The site considered here, on the ferric uptake regulation protein of Treponema, poses a problem of mixed chemistry. Aliphatic and aromatic side chains lie beside charges of both signs, with short strands and a lysine-bearing loop nearby. A binder must cover the nonpolar surface without leaving charged groups cut off from both water and partners.

Target sequence: MRSSIYHTETKDLVLECLKEQKERNLSVLDIMAYLKEHGSTANITTVYRILDKFEEDNTVMRHGAEDGKKALFQYIEPQAGCMHHLHVQCTQCGRIIHLDCDTMEKAIQHISKEHGIEITCSASLLYGICSDCLKKREKAVDKSEGKKL

Starting minibinder, 66 residues: SKEEIEKAKKFLFEEFEEVQNKLYEEYKKIAKGLDEKSRKKLKKIYRNMKEFARDLYDDLEKAIDQ

A model of the two together, with the target as the first chain:
Amino acid sequence: MRSSIYHTETKDLVLECLKEQKERNLSVLDIMAYLKEHGSTANITTVYRILDKFEEDNTVMRHGAEDGKKALFQYIEPQAGCMHHLHVQCTQCGRIIHLDCDTMEKAIQHISKEHGIEITCSASLLYGICSDCLKKREKAVDKSEGKKL
Amino acid sequence: SKEEIEKAKKFLFEEFEEVQNKLYEEYKKIAKGLDEKSRKKLKKIYRNMKEFARDLYDDLEKAIDQ
């Protein structure tokens, strides 16, 4: 199984790149740069095929960049033990925040107890706007208003 | 010249990324209105179109390098 071993080495590097930068949305160019720094000669189409498999396995989340021209990818951390992790995606930059703290676990339990809904963590995604994007929006509004005061 | 080759590769790469993203977006849009059986067929078509574009990109990149 030589092709399986070959793809496994490149696959491992792509996964490591995503894990090390799990707080960021990565373009394929970002991933290619990481691979090049680690001695990989894989071409871009190989990386796209690996990312397709990771998307199918729910290892990564795919979404569009702000300019709408390219895909961005972010690592989805696998659950350890309990399967109740909620995710929040920023609708502006696509950053995904993993909600795995005790407070959120209690909130999930509350929803189950009081409202009779079992949240399925593997399919549950919330949407919002992260603080960094809110700051950028706030600055843009100030500039567009011209500060007439 | 070396700089013109790198500009052509960058242009090809950017166009390829746009095609991959456009295919994904159209697939998602069309899939919303389909039942599961039709969605599965659409997914096969989408996969084939992605692979065609990837093979074409590989061929074009090789041509630029020559």

The binder meets the site with two helices. Each design edits the working design, meaning the best so far. All structures and binding outcomes are computed predictions, with no measurements behind them.

## Design 1: positions 18 and 20

The edits are Glu18 to Tyr and Gln20 to Met, in the binder's first helix. Glu18 meets target Lys69 through packing, a salt bridge and a backbone hydrogen bond; Gln20 rests against target Tyr48. Should both be adopted, the target is predicted to be held more weakly. Both positions still pack, but the polar links to Lys69 disappear, as does some second-helix packing. Neither edit can be blamed alone.

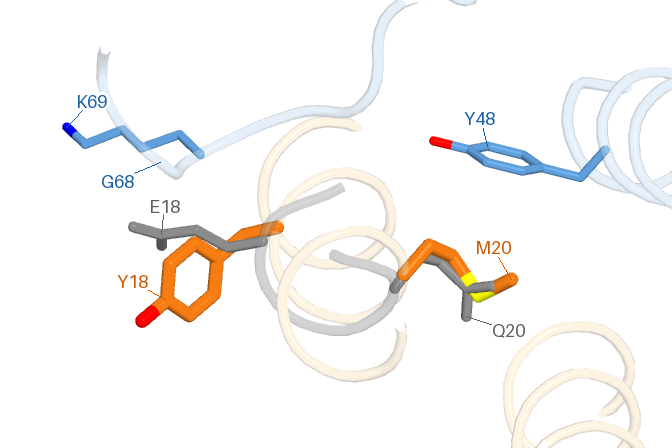
Glu18 to Tyr and Gln20 to Met (old side chains gray, new orange), with target Tyr48, Gly68 and Lys69 (blue). Here and below, any dashes link polar atoms that lie close in one sampled model; the text follows the consensus of the predictions, so the two can differ.

## Design 2: position 18

Glu18 to Arg reverses the charge facing target Lys69. If you make this edit, predicted binding stays about the same. Arginine retains only the packing, which suggests that the polar links contribute little. The working design is unchanged.

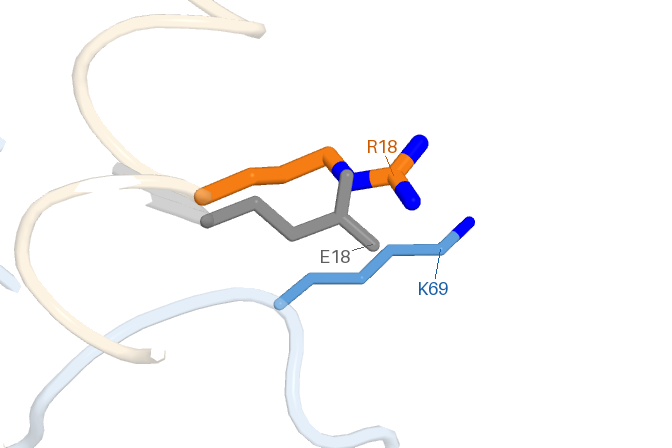
Glu18 to Arg beside target Lys69.

## Design 3: position 54

Arg54 to His replaces a second-helix residue that lies across target Thr45, Tyr48 and Arg49 and pairs with Asp52. The edit is expected to make the binder less potent. Histidine touches the same three residues but loses the salt bridge, and its small ring may offer too little in exchange.

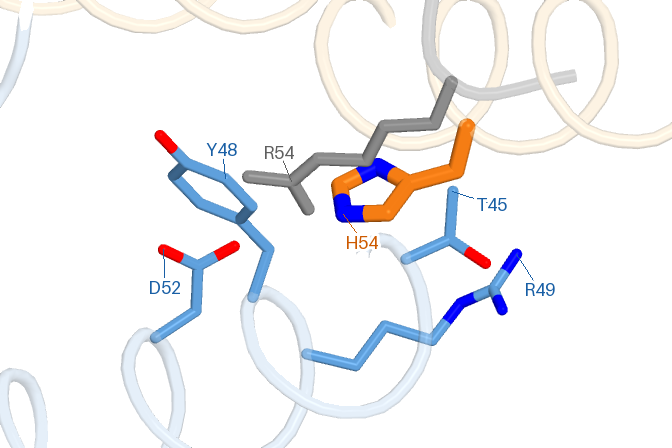
Arg54 to His with target Thr45, Tyr48, Arg49 and Asp52.

## Design 4: positions 18 and 54

Glu18 to Asp shortens the partner of target Lys69, while Arg54 to Phe removes a partner of target Asp52. In the prediction, the pair seems binding-neutral, and it is not kept. Asp18 retains just the backbone hydrogen bond, and Phe54 covers target Thr45, Tyr48 and Arg49. A larger, more hydrophobic ring than histidine's may make up for the missing salt bridge.

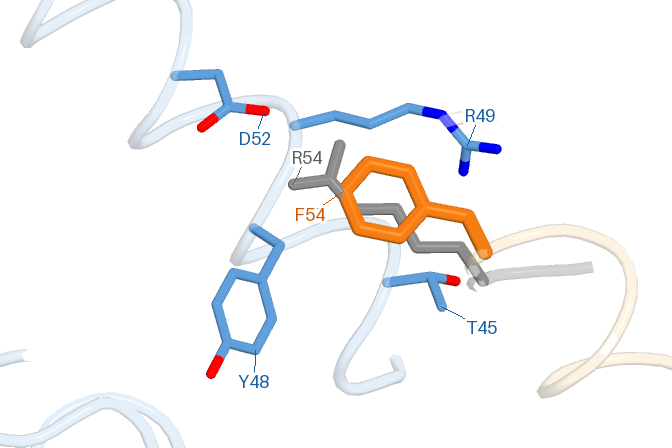
Arg54 to Phe with target Thr45, Tyr48, Arg49 and Asp52.

## Design 5: position 18

Glu18 to Asp now comes alone, opposite target Lys69. For this variant, computed binding strength persists, and the working design stands. Aspartate only grazes target Gly68 and Lys69, again suggesting that this salt bridge is dispensable.

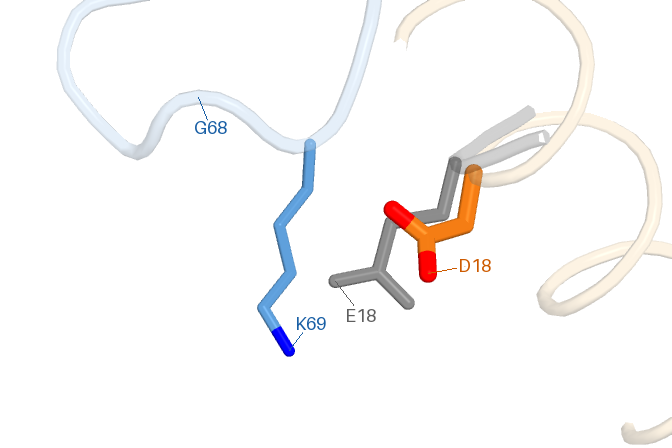
Glu18 to Asp near target Gly68 and Lys69.

## Design 6: positions 16 and 46

Phe16 to Trp enlarges a first-helix ring set against target Ile44, Thr45 and Tyr48. Tyr46 to Asp replaces a second-helix ring that just brushes target Arg62. Should both be adopted, the target is predicted to be held far more weakly. No reliable bound arrangement emerges, so contacts cannot explain the loss. Crowding by tryptophan and destabilization of the helix by aspartate are both possible.

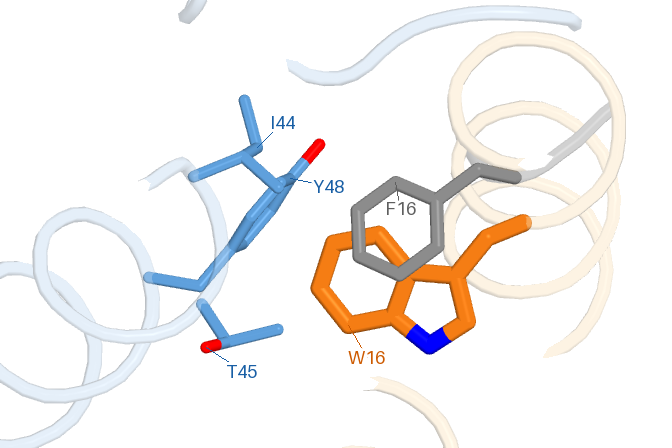
Phe16 to Trp with target Ile44, Thr45 and Tyr48.

## Design 7: positions 47 and 51

Arg47 to Ser and Glu51 to Asp shorten second-helix residues that form salt bridges with target Glu56 and Arg49, respectively. If you make both edits, predicted binding goes down. Ser47 has no lasting contact and Asp51 scarcely reaches Arg49. The lost bridges probably outweigh a new hydrogen bond from binder Tyr24 to target Glu55.

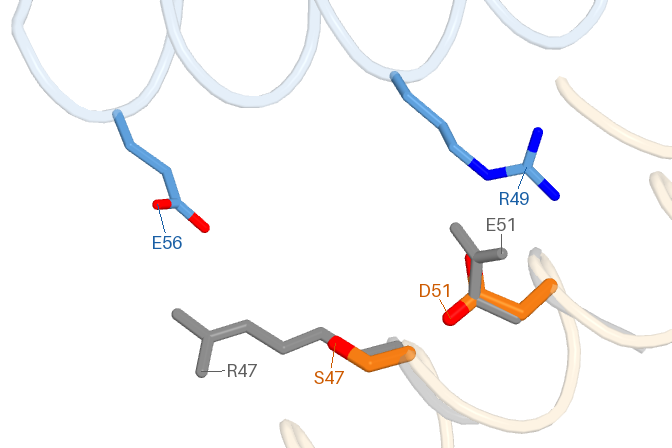
Glu51 to Asp and Arg47 to Ser, with target Arg49 and Glu56.

## Design 8: positions 18 and 50

Glu18 to Ser removes the charge facing target Lys69, and Lys50 to Asp reverses the second-helix charge paired with target Asp52. Together they are expected to render the binder far less potent. Its placement on the target becomes uncertain. Since position 18 tolerates other edits, repulsion between binder Asp50 and target Asp52 is the likelier cause, though it is not isolated.

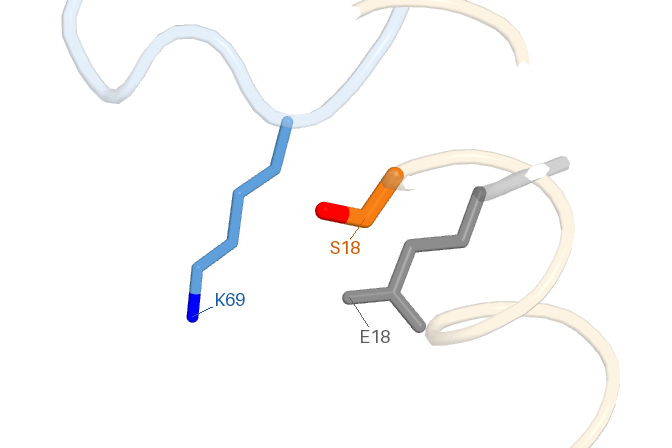
Glu18 to Ser with target Lys69.

## Design 9: position 51

Glu51 to Asp, alone this time, trims one methylene from a side chain that both lies against target Arg49 and pairs with its charge. In the prediction, this seems to hurt binding. Aspartate keeps the charge but hardly meets the arginine, so reach appears to matter.

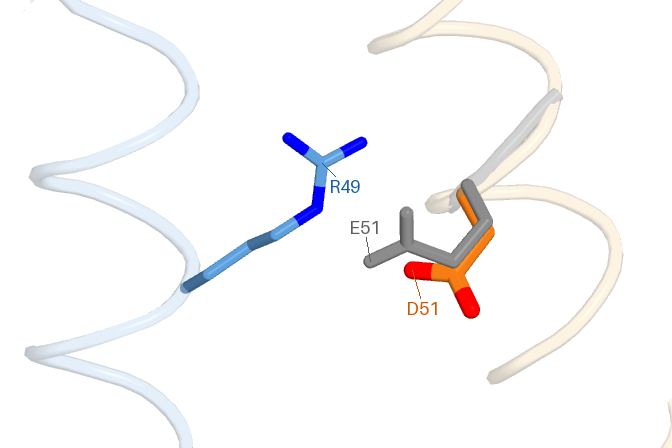
Glu51 to Asp beside target Arg49.

## Design 10: positions 51 and 58

Glu51 to Asn neutralizes a partner of target Arg49. Asp58 to His, farther along the second helix, replaces a residue hydrogen-bonded to target Thr45. For this variant, modelled binding strength shrinks. Neither new residue holds a contact, and binder Asp55 also loses its bridge to Arg49. These acids may work together to position the helix.

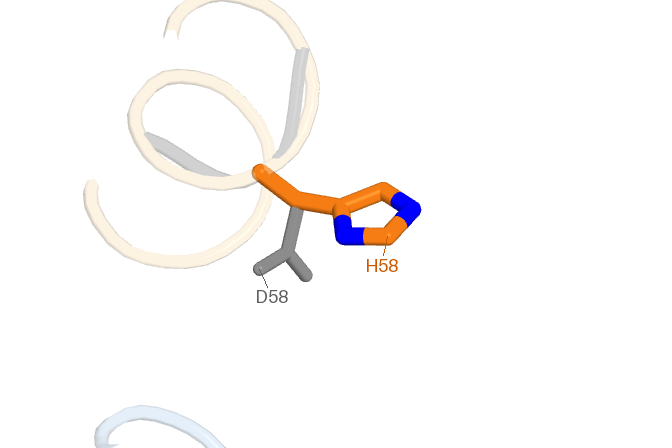
Asp58 to His, with the old binder laid onto the new pose and no target residue close enough to draw.

## Design 11: position 21

Asn21 to Phe replaces a first-helix amide that hydrogen-bonds to the backbone of target Gly68 and touches Lys69 and Lys70. Should it be adopted, the target is predicted to be held far more tightly. The ring gives up the hydrogen bond but spreads across target Gly64, Gly68, Lys69, Lys70 and Ala71. Glycine and alanine leave the backbone accessible and lysines have nonpolar stems, so burying this surface probably explains the gain. Phe21 enters the working design.

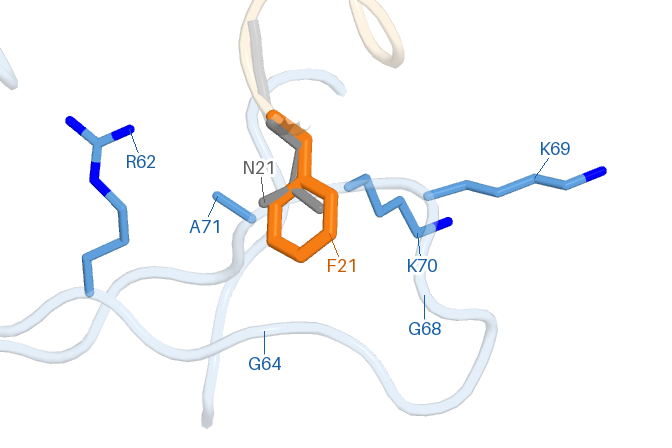
Asn21 to Phe with target Arg62, Gly64, Gly68, Lys69, Lys70 and Ala71.

## Design 12: positions 51 and 55

Glu51 to Gln and Asp55 to Trp replace both acids paired with target Arg49. If you make these edits, predicted binding drops sharply. Neither replacement stays in touch with the target, and binder Arg54 also loses contact with Arg49. Leaving that target arginine without partners is the likely cost.

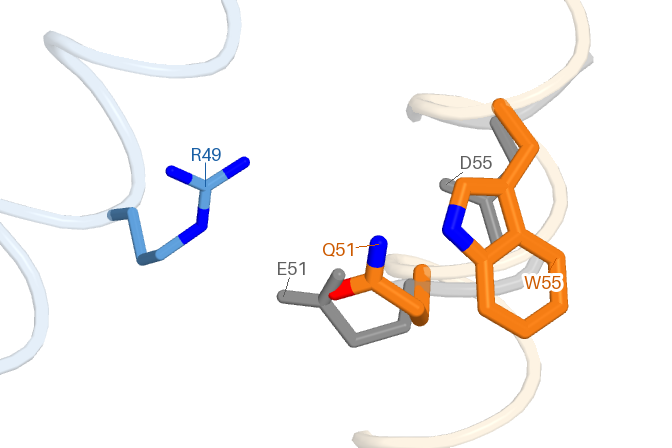
Glu51 to Gln and Asp55 to Trp, with target Arg49.

## Design 13: position 57

Tyr57 to Ser removes a second-helix ring resting on target Thr45. The edit is expected to render the binder far less potent. Serine only skims target Ile44 and Thr45, and although binder Phe16 and Glu17 gain contacts, they apparently cannot replace the cover that the ring provides.

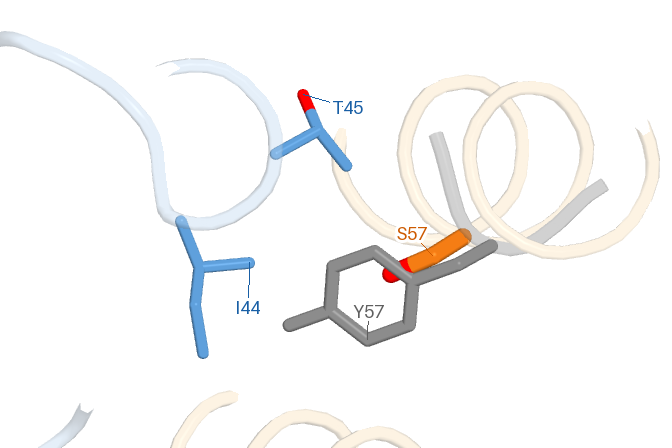
Tyr57 to Ser near target Ile44 and Thr45.

## Design 14: position 17

Glu17 to Gln neutralizes a first-helix residue lying against target Lys70. In the computed comparison, this seems to hurt binding. Glutamine makes the same contact, so the contacts offer no explanation. Longer-range attraction to the target's lysines may be involved.

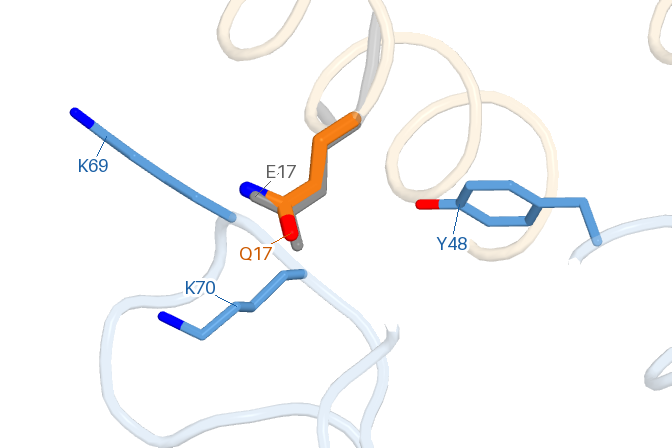
Glu17 to Gln with target Tyr48, Lys69 and Lys70.

## Design 15: positions 24 and 54

Tyr24 to Trp enlarges a first-helix ring on target Arg62. Arg54 to Tyr replaces the cation that pairs with target Asp52 but sits near the like-charged Arg49. For this variant, predicted binding strength grows, and both edits join the working design.

Trp24 reaches target His63 as well as Arg62. Tyr54 keeps the packing against target Thr45, Tyr48 and Arg49 and hydrogen-bonds to Asp52. Broader strand coverage and relief of charge repulsion could each contribute, but their shares cannot be separated.

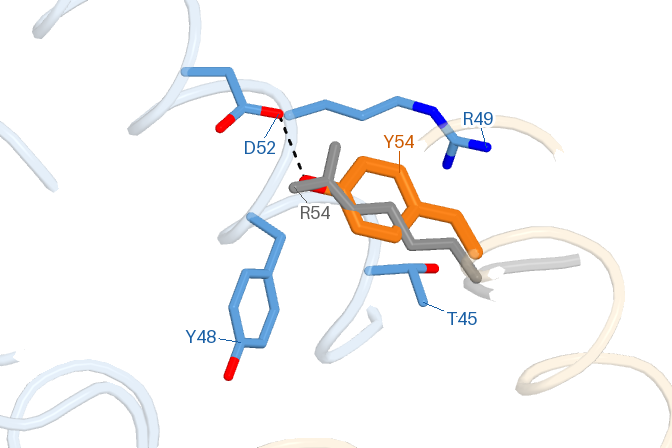
Arg54 to Tyr with target Thr45, Tyr48, Arg49 and Asp52.

## Design 16: positions 17 and 22

Glu17 to Gln, facing target Lys70, returns with Lys22 to Arg, at a first-helix position lacking any persistent target contact. Should both be adopted, the target is predicted to be held about equally tightly. Gln17 still touches Lys70, and Arg22 hydrogen-bonds to the backbone of target Gly68. That bond may offset the cost of glutamine, although the background has also changed since design 14. Neither edit is kept.

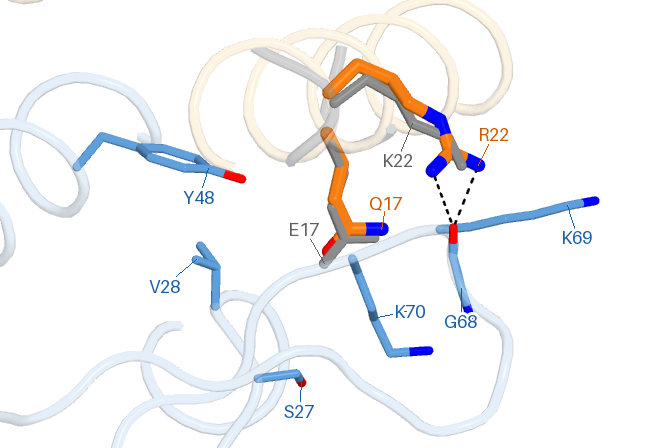
Glu17 to Gln and Lys22 to Arg, with target Ser27, Val28, Tyr48, Gly68, Lys69 and Lys70.

## Design 17: positions 21 and 51

Phe21 to Lys replaces the ring covering the target's loop and adjoining strands, and Glu51 to Lys reverses a charge paired with target Arg49. If you make both edits, predicted binding falls steeply. Lys21 touches only target Gly68 and Lys69, and Lys51 finds no stable partner. Lost packing and charge repulsion are both plausible causes.

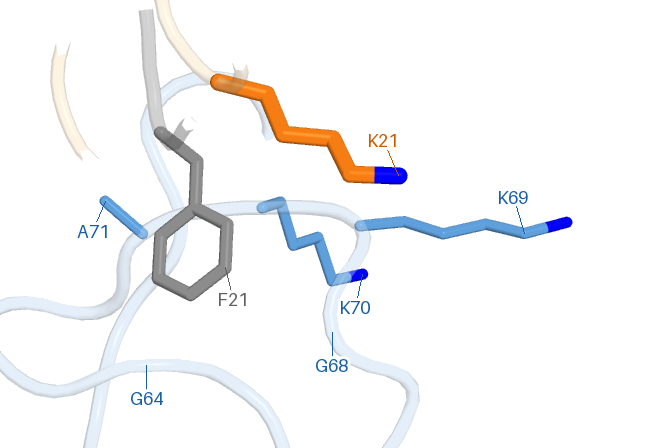
Phe21 to Lys with target Gly64, Gly68, Lys69, Lys70 and Ala71.

## What the target asks of a binder

The best overall is design 15, which carries Asn21 to Phe, Tyr24 to Trp and Arg54 to Tyr. It is predicted to bind far better than the start, with a confidently modelled interface.

Final sequence: SKEEIEKAKKFLFEEFEEVQFKLWEEYKKIAKGLDEKSRKKLKKIYRNMKEFAYDLYDDLEKAIDQ

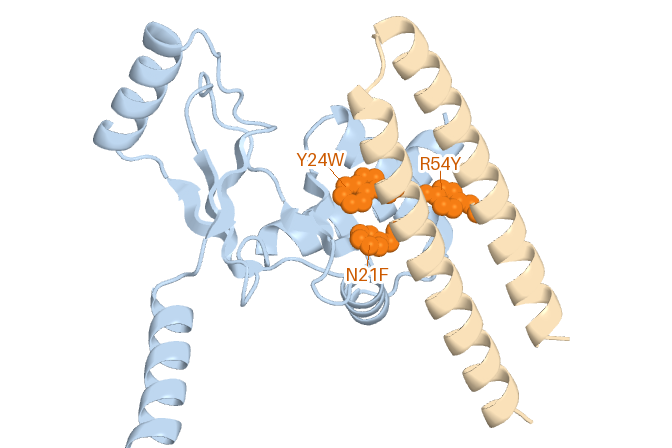
The final complex, with the target pale blue, the binder pale orange and side chains that differ from the start as orange spheres.

The predictions favor aromatic cover, most clearly from binder Phe21 on the target's loop and Tyr57 over target Ile44 and Thr45. Binder Trp24 and Tyr54 are favored as a pair, one on the target's strand and the other on its helix. Binder Phe13 and Phe16 cover target Leu29, Ile44 and Tyr48, though neither is tested alone.

They also favor complementary charges with enough reach, especially binder Glu51, alongside Asp55, at target Arg49. Paired edits suggest keeping binder Lys50, Arg47 and Asp58 opposite target Asp52, Glu56 and Thr45, respectively. In the first helix, glutamate is the safer choice at position 17, whereas position 18 accepts either charge. The predictions argue against trading the rings at binder positions 21 and 57 for small or charged side chains, placing histidine at 54, shortening or neutralizing the acids around target Arg49, and facing the target's helix with like charges.